The target was 2-iminobutanoate/2-iminopropanoate deaminase.

Target sequence: MKKEIIHTPRAPKAIGPYSQAIKTSNLLFTSGQLPIDPVTGEVSGDISVQTRRVLENLTAILNAAGGSIDDVIKATVFITDLSNFGAMNSVYSSYFKTSPPARSTVEVSGLAKNALVEIEVVAQIGGEG

Starting binder sequence: GYKKYSEKEIKKIAKEFKLDFKEFKRMLKRIGKLTSEKRIRNLIFSFARVNGLNYKEFVEKLKGFFKEQGIDLSKIDFSDLNQ

Folding the sequences together gives this model.
Amino acid sequence: MKKEIIHTPRAPKAIGPYSQAIKTSNLLFTSGQLPIDPVTGEVSGDISVQTRRVLENLTAILNAAGGSIDDVIKATVFITDLSNFGAMNSVYSSYFKTSPPARSTVEVSGLAKNALVEIEVVAQIGGEG
Amino acid sequence: GYKKYSEKEIKKIAKEFKLDFKEFKRMLKRIGKLTSEKRIRNLIFSFARVNGLNYKEFVEKLKGFFKEQGIDLSKIDFSDLNQ
């Protein structure tokens, strides 16, 4: 199995023993993306601001691999408080309008940097001729 | 048919727009494989946004680049930014 490491400075640096994404064949697997601003390193704002930041970080990683949000086939959403689901979902829906990916959303007891939301995706990039 | 551009031309455009060469090359390769106008538009739009580019200027550059490759981007409605 040949793995290709995907890296871009337009998403938060991988600070630790992980890659921003790994591509194998036509499948791309991202690390869970926190709502970290890749320029400042800070997490700020409410759930809507944070969800947008997460999705922009994912978009940067997808772009680095040659793809876009349109290539996502599975998303996993980690949220610290399900009462925020509606607001999170409103922002999420603006990125996944047609043919949305499969999705799981789960409540967790906490996320790094006191984030309210984290999302990881699997994408299929290539094979459309 | 489609022909690969020389890396020299890709590097020139990447330098003009201050883009990472590998990321830009991958994006160009993906555009060459896509048949959906909506997916091509969305890829170009998000790439320009993430990289802080002037969208209209970038689109015009790409239209010129792909015209020589036999890929006609002029048919795509780049004014529709609603995704």
């Amino acid at each position: 199995m040949k793995k290709e490491i995907i890296h871009t400075p337009r998403a938060p640096k991988a600070i630790g023993p992980y890659s921003q994404a790994i591509k194998t064949s036509n499948l791309l697997f991202t690390s869970g993306q926190l709502p970290i601003d890749p320029v400042t390193g800070e997490v700020s704002g409410d759930i809507s601001v944070q969800t947008r930041r997460v999705l922009e970080n994912l978009t940067a990683i997808l772009n680095a691999a040659g793809g876009s949000i349109d290539d996502v086939i599975k998303a996993t959403v980690f949220i610290t408080d399900l009462s925020n689901f509606g607001a999170m979902n409103s922002v999420y829906s603006s990125y996944f309008k047609t043919s949305p990916p499969a999705r799981s959303t789960v409540e967790v007891s906490g996320l790094a940097k006191n984030a309210l939301v984290e999302i990881e995706v699997v994408a299929q990039i290539g094979g459309e001729g | 048919g489609y022909k690969k551009y020389s890396e020299k031309e890709i590097k020139k455009i990447a330098k003009e727009f201050k883009l990472d060469f590998k990321e830009f090359k991958r994006m160009l390769k993906r555009i060459g494989k896509l048949t959906s106008e909506k997916r091509i538009r969305n890829l170009i739009f998000s790439f320009a946004r993430v990289n802080g580019l002037n969208y209209k200027e970038f689109v015009e550059k790409l239209k010129g680049f792909f015209k020589e490759q036999g890929i006609d981007l002029s048919k795509i409605d780049f004014s529709d930014l609603n995704q």

All structures and binding effects described here were computed rather than measured.

Replacing L with Y at position 43, in the binder's third helix, ranked worse than the starting design, which remained the template. L43 had rested against target G67 and S68. Tyrosine kept that contact and hydrogen-bonded to the backbone of G66 and G67, but binder S46 and F47 lost their hydrogen bonds to target N63, and binder R30 left G126. The larger ring may have displaced its neighbours.

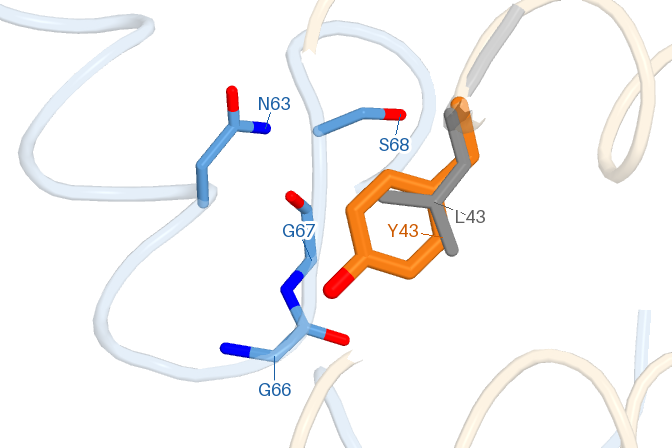
L to Y at position 43 near target N63, G66, G67 and S68, with the old side chain gray, the new one orange and target residues blue. Throughout, dashed lines are the polar contacts of just the one model drawn; the discussion ignores those that don't recur across predictions.

With E to L at position 23, in the second helix, predicted affinity decreased sharply. E23 had made a hydrogen bond to target T8 and a salt bridge with R10, whereas leucine retained only the contact with A64. Binder R26 also came near the like charge of target K23. Lost polar contacts may have contributed, although their effect could not be separated from that of leucine's branched shape.

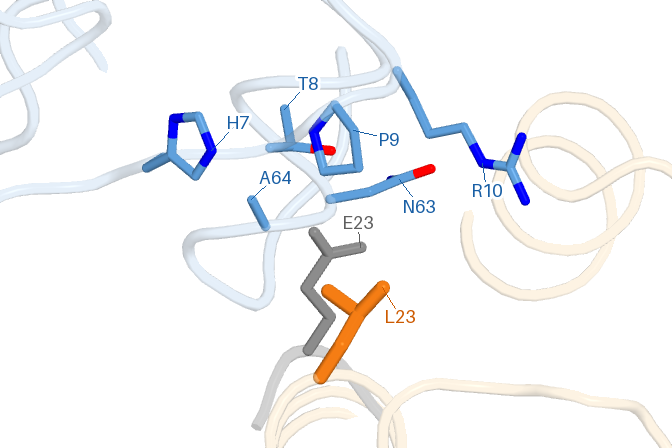
E to L at position 23, with target T8, R10 and A64.

A mutant combining K to Y at position 33 with R to Q at position 39 ranked far lower. K33, in the second helix, had only grazed target E128, while R39, in the third, had bonded to the D70 backbone and paired with D71. The mutant could not be placed reliably on the target. Losing a positive charge beside these acidic residues was a plausible cause, but neither replacement was isolated.

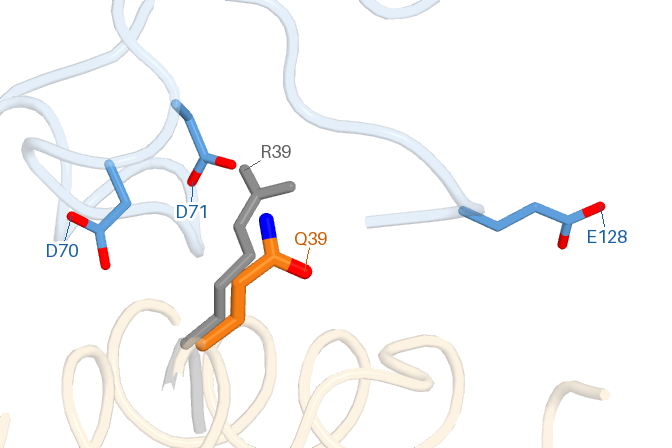
R to Q at position 39, with target D70, D71 and E128.

R to M at position 39 together with L to F at position 43 was predicted to bind much more weakly. No dependable binding arrangement emerged. Methionine could not reproduce the salt bridge to target D71, and phenylalanine added bulk beside G67 and S68, so either might have been responsible.

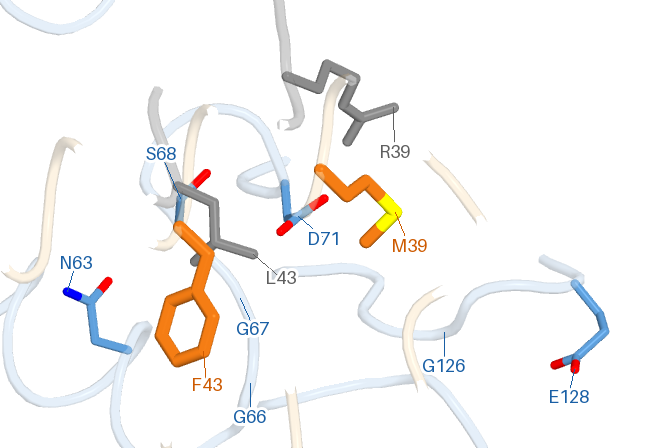
L to F at position 43 and R to M at position 39, with target G67, S68 and D71.

L to N at position 34 ranked far worse. This residue, in the loop between the second and third helices, had made no consistent contact with the target, yet the mutant's position became uncertain. The contacts did not explain this; leucine may have supported the binder's own fold.

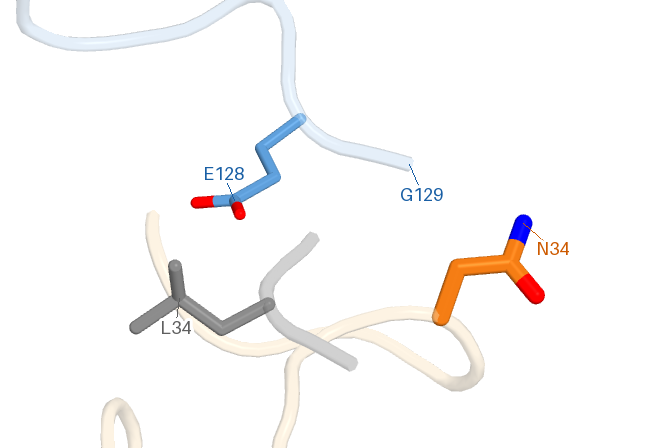
L to N at position 34, overlaid on the earlier design's pose, with target E128 and G129.

Predicted affinity decreased greatly with N to R at position 42, in the third helix. N42 had hydrogen-bonded to target D70. Although arginine can pair with aspartate, no reliable complex was modelled, suggesting that the site suited a short polar side chain better than a long charged one.

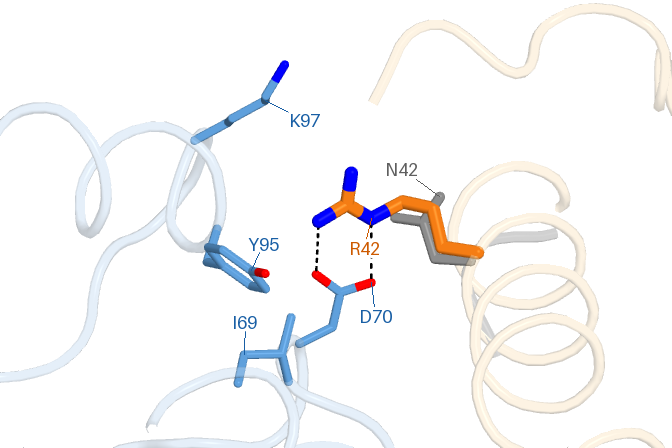
N to R at position 42, with target D70, Y95 and K97.

The mutant with R to L at position 26, in the second helix, ranked much lower. R26 had formed a salt bridge with target E4, bonded to the A64 backbone and lain against A65. Leucine could supply neither the charge nor the hydrogen bond, which probably explained why its binding mode was unresolved.

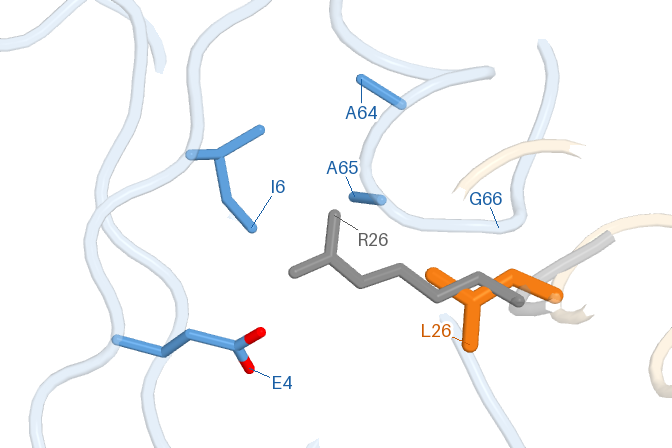
R to L at position 26, with target E4, A64 and A65.

R to N at position 39 was predicted to bind far more weakly, and its placement was unreliable. Asparagine is polar, but it lacks the charge and reach with which arginine had engaged target D70 and D71. Polarity alone appeared insufficient here.

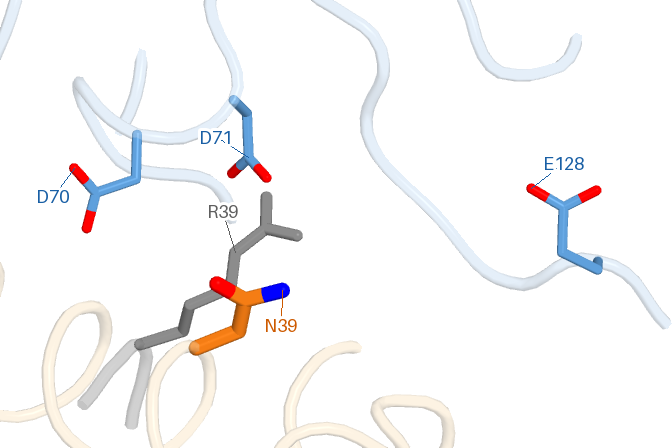
R to N at position 39, with target D70, D71 and E128.

L to Q at position 43 ranked lower than the template. Like tyrosine, glutamine hydrogen-bonded to the backbone of target G66 and G67, and binder R30 again lost G126. Contact with target S68 also disappeared. Both results suggested that added backbone bonds did not make up for leucine's compact, nonpolar fit.

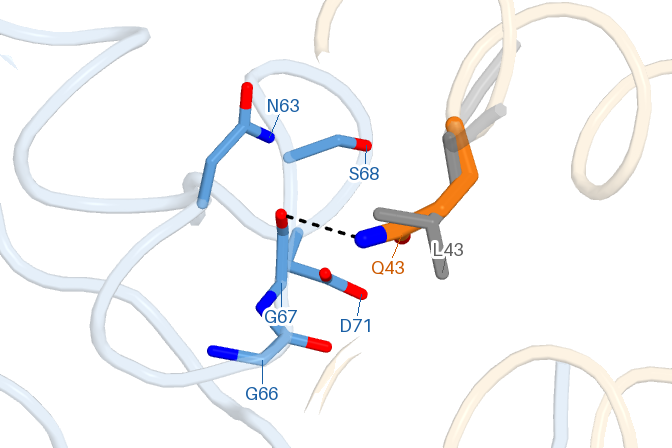
L to Q at position 43, with target G66, G67 and S68.

On its own, R to M at position 39 ranked far worse, again without a well-defined complex. This replacement was therefore sufficient for a large loss even with L43 intact. Methionine offers length without charge, so every replacement tried at this position was consistent with a need for a positive group near target D71.

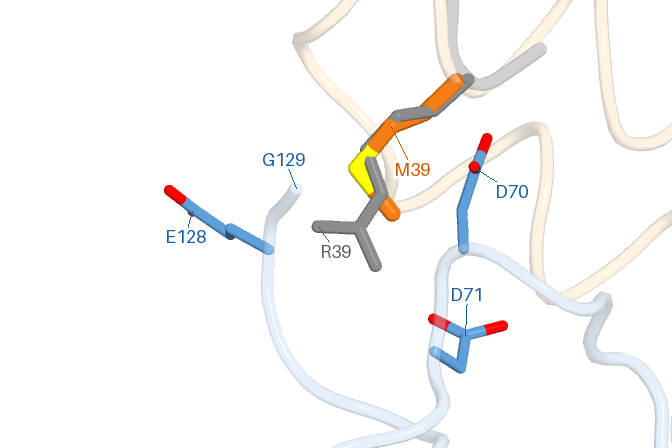
R to M at position 39, with target D70, D71 and E128.

Predicted affinity increased with K to Q at position 33, and this mutant became the template. Lysine had brushed target E128; the neutral glutamine lay loosely along G126 through G129, at the end of the target chain. Binder V50 meanwhile lost contact with target T59. These marginal changes did not clearly account for the gain.

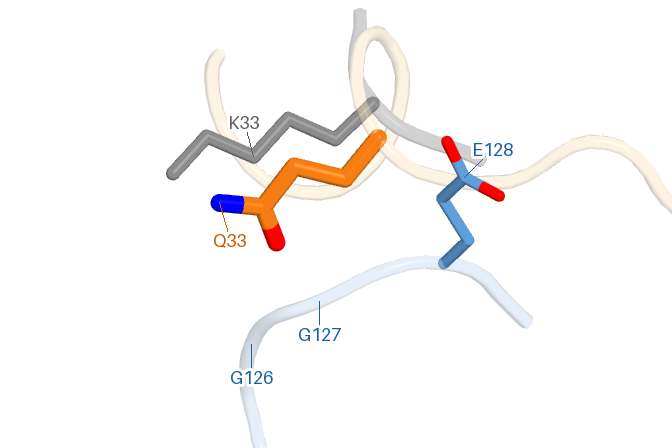
K to Q at position 33, with target G126, G127 and E128.

Combining S to T at position 46 with N to W at position 82 ranked much lower than the new template. In the third helix, threonine preserved serine's hydrogen bond to target N63 and added contact with T59, while binder R39 settled against D70. Near the binder's C terminus, tryptophan lost asparagine's faint contact with target K97. The contacts did not explain so large a decline, and neither replacement was tested alone.

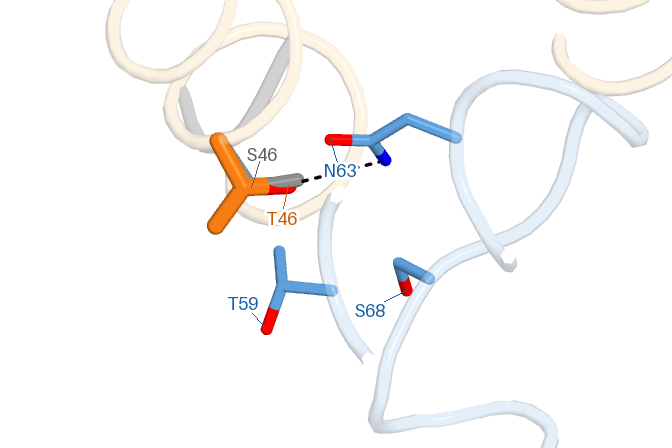
S to T at position 46, with target T59, N63 and S68.

L to V at position 28 plus K to A at position 38 ranked about level with the template and was not retained. Neither side chain at position 28, in the second helix, engaged the target consistently. In the third helix, alanine gave up lysine's hydrogen bond to target T98 and only skimmed D70, suggesting that this bond was dispensable.

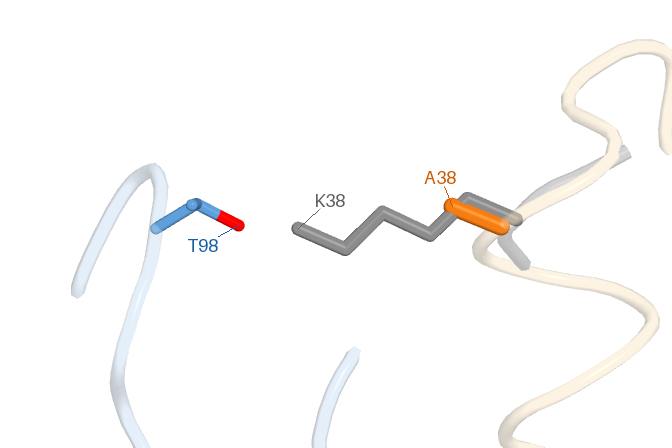
K to A at position 38, with target T98.

F to L at position 47, in the third helix, was predicted to bind much more weakly. The phenylalanine had lain against target N63, and with leucine no trustworthy placement was found. The broad aromatic ring may have been needed to cover this surface or to brace the binder's helices.

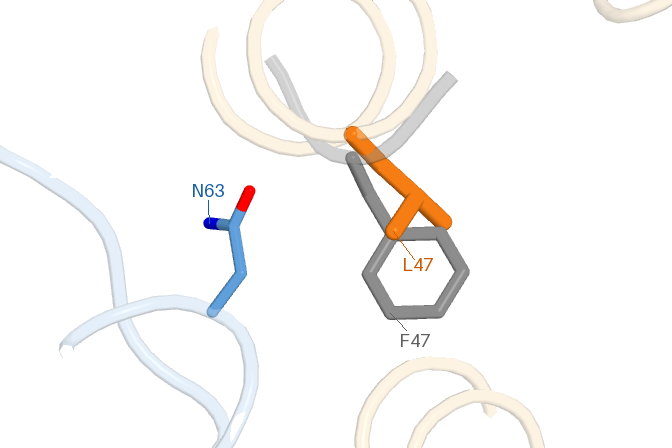
F to L at position 47, with target N63.

T to R at position 35, in the loop before the third helix, left predicted affinity essentially unchanged, and the template was kept. A hydrogen bond to the backbone of target G129 gave way to a salt bridge with E128. Binder V50 regained target T59, while binder K38 lost T98. These exchanges may have cancelled, or a charge pair at the target's probably mobile tail may have been worth little.

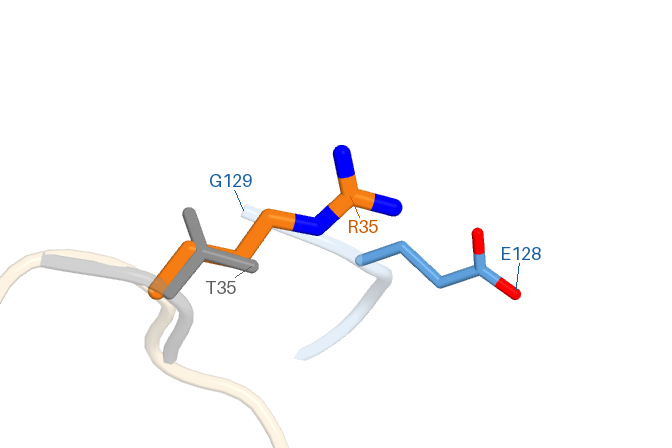
T to R at position 35, with target E128 and G129.

Tested alone, L to V at position 28 ranked about the same and was not carried forward. The position still had no regular target partner. Elsewhere, the backbone of binder Q83 bonded to target K97, and binder K38 lost its bond to T98. The similar outcome with and without K38 supported a minor role for that lysine.

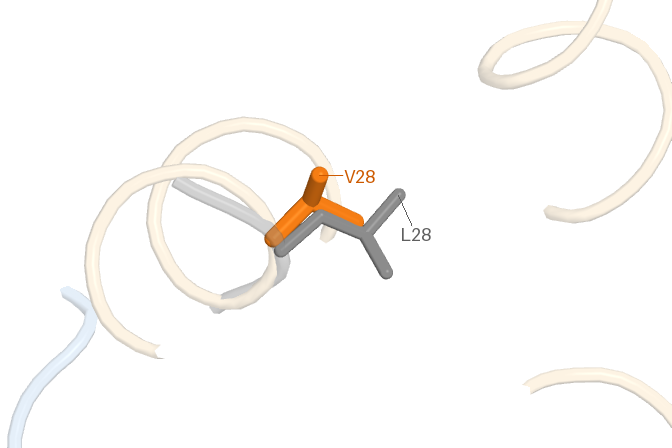
L to V at position 28, with no target residue close enough to be drawn.

E to M at position 23 together with V to I at position 50 ranked better and became the template. In the preceding template, E23 had bonded to target T8 and touched A64, but no longer paired with R10. Methionine kept only the A64 contact. In the third helix, isoleucine retained valine's contacts with target R10 and A60 and also reached T59, while binder N51 lost its hydrogen bond to R10. Fuller nonpolar packing may have helped, but neither replacement could be credited separately. Because leucine at position 23 had made the same contact as methionine and ranked far worse, side-chain shape or the accompanying replacements probably mattered.

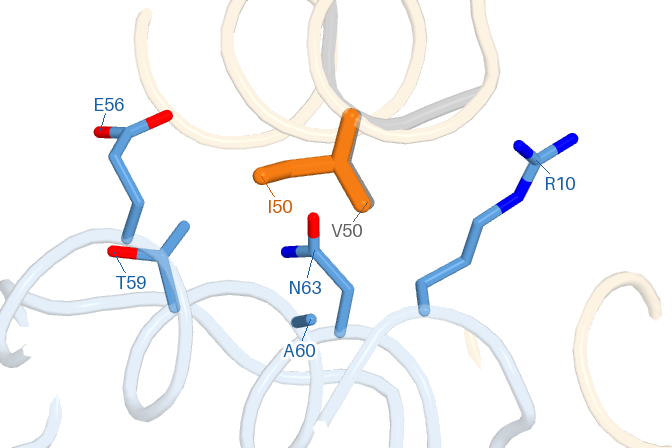
V to I at position 50, with target R10, T59 and A60.

The best design thus carried E to M at position 23, K to Q at position 33 and V to I at position 50. It ranked far higher than the starting design, and its interface was predicted with confidence.

Final binder sequence: GYKKYSEKEIKKIAKEFKLDFKMFKRMLKRIGQLTSEKRIRNLIFSFARINGLNYKEFVEKLKGFFKEQGIDLSKIDFSDLNQ

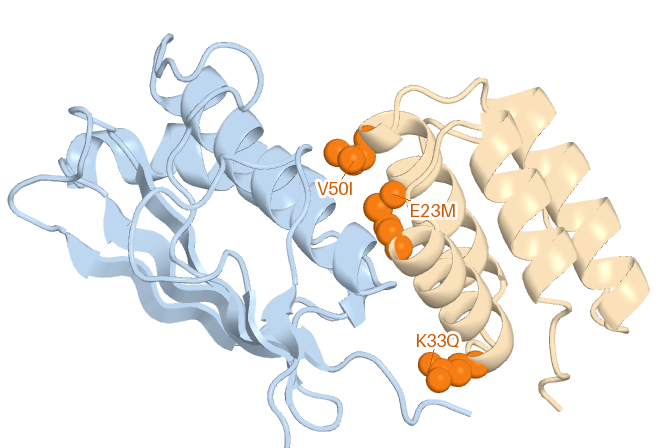
The final complex, with the target pale blue, the binder pale orange and side chains that differ from the start shown as orange spheres.

Overall, the predictions favored a binder whose second and third helices surrounded a nonpolar centre with charged and polar contacts. Arginine was preferred at binder position 26, facing target E4 and the A64 backbone, and at position 39, facing D71 and E128. Position 42 favored a short hydrogen-bonding side chain for target D70, position 43 leucine against G67 and S68, and position 47 an aromatic ring against N63. Binder R30 and R49 made further salt bridges and S46 bonded to target N63, although none was varied alone. Neutral Q33 was favored, as was the pairing of M23 against target A64 with I50 against R10, T59 and A60.

The predictions argued against removing the charge at binder positions 26 or 39, arginine at 42, tyrosine or glutamine at 43, leucine at 23 or 47, and asparagine in place of L34. Positions 28, 35 and 38 tolerated the replacements tried, and an added hydrogen bond or salt bridge did not by itself bring a higher rank.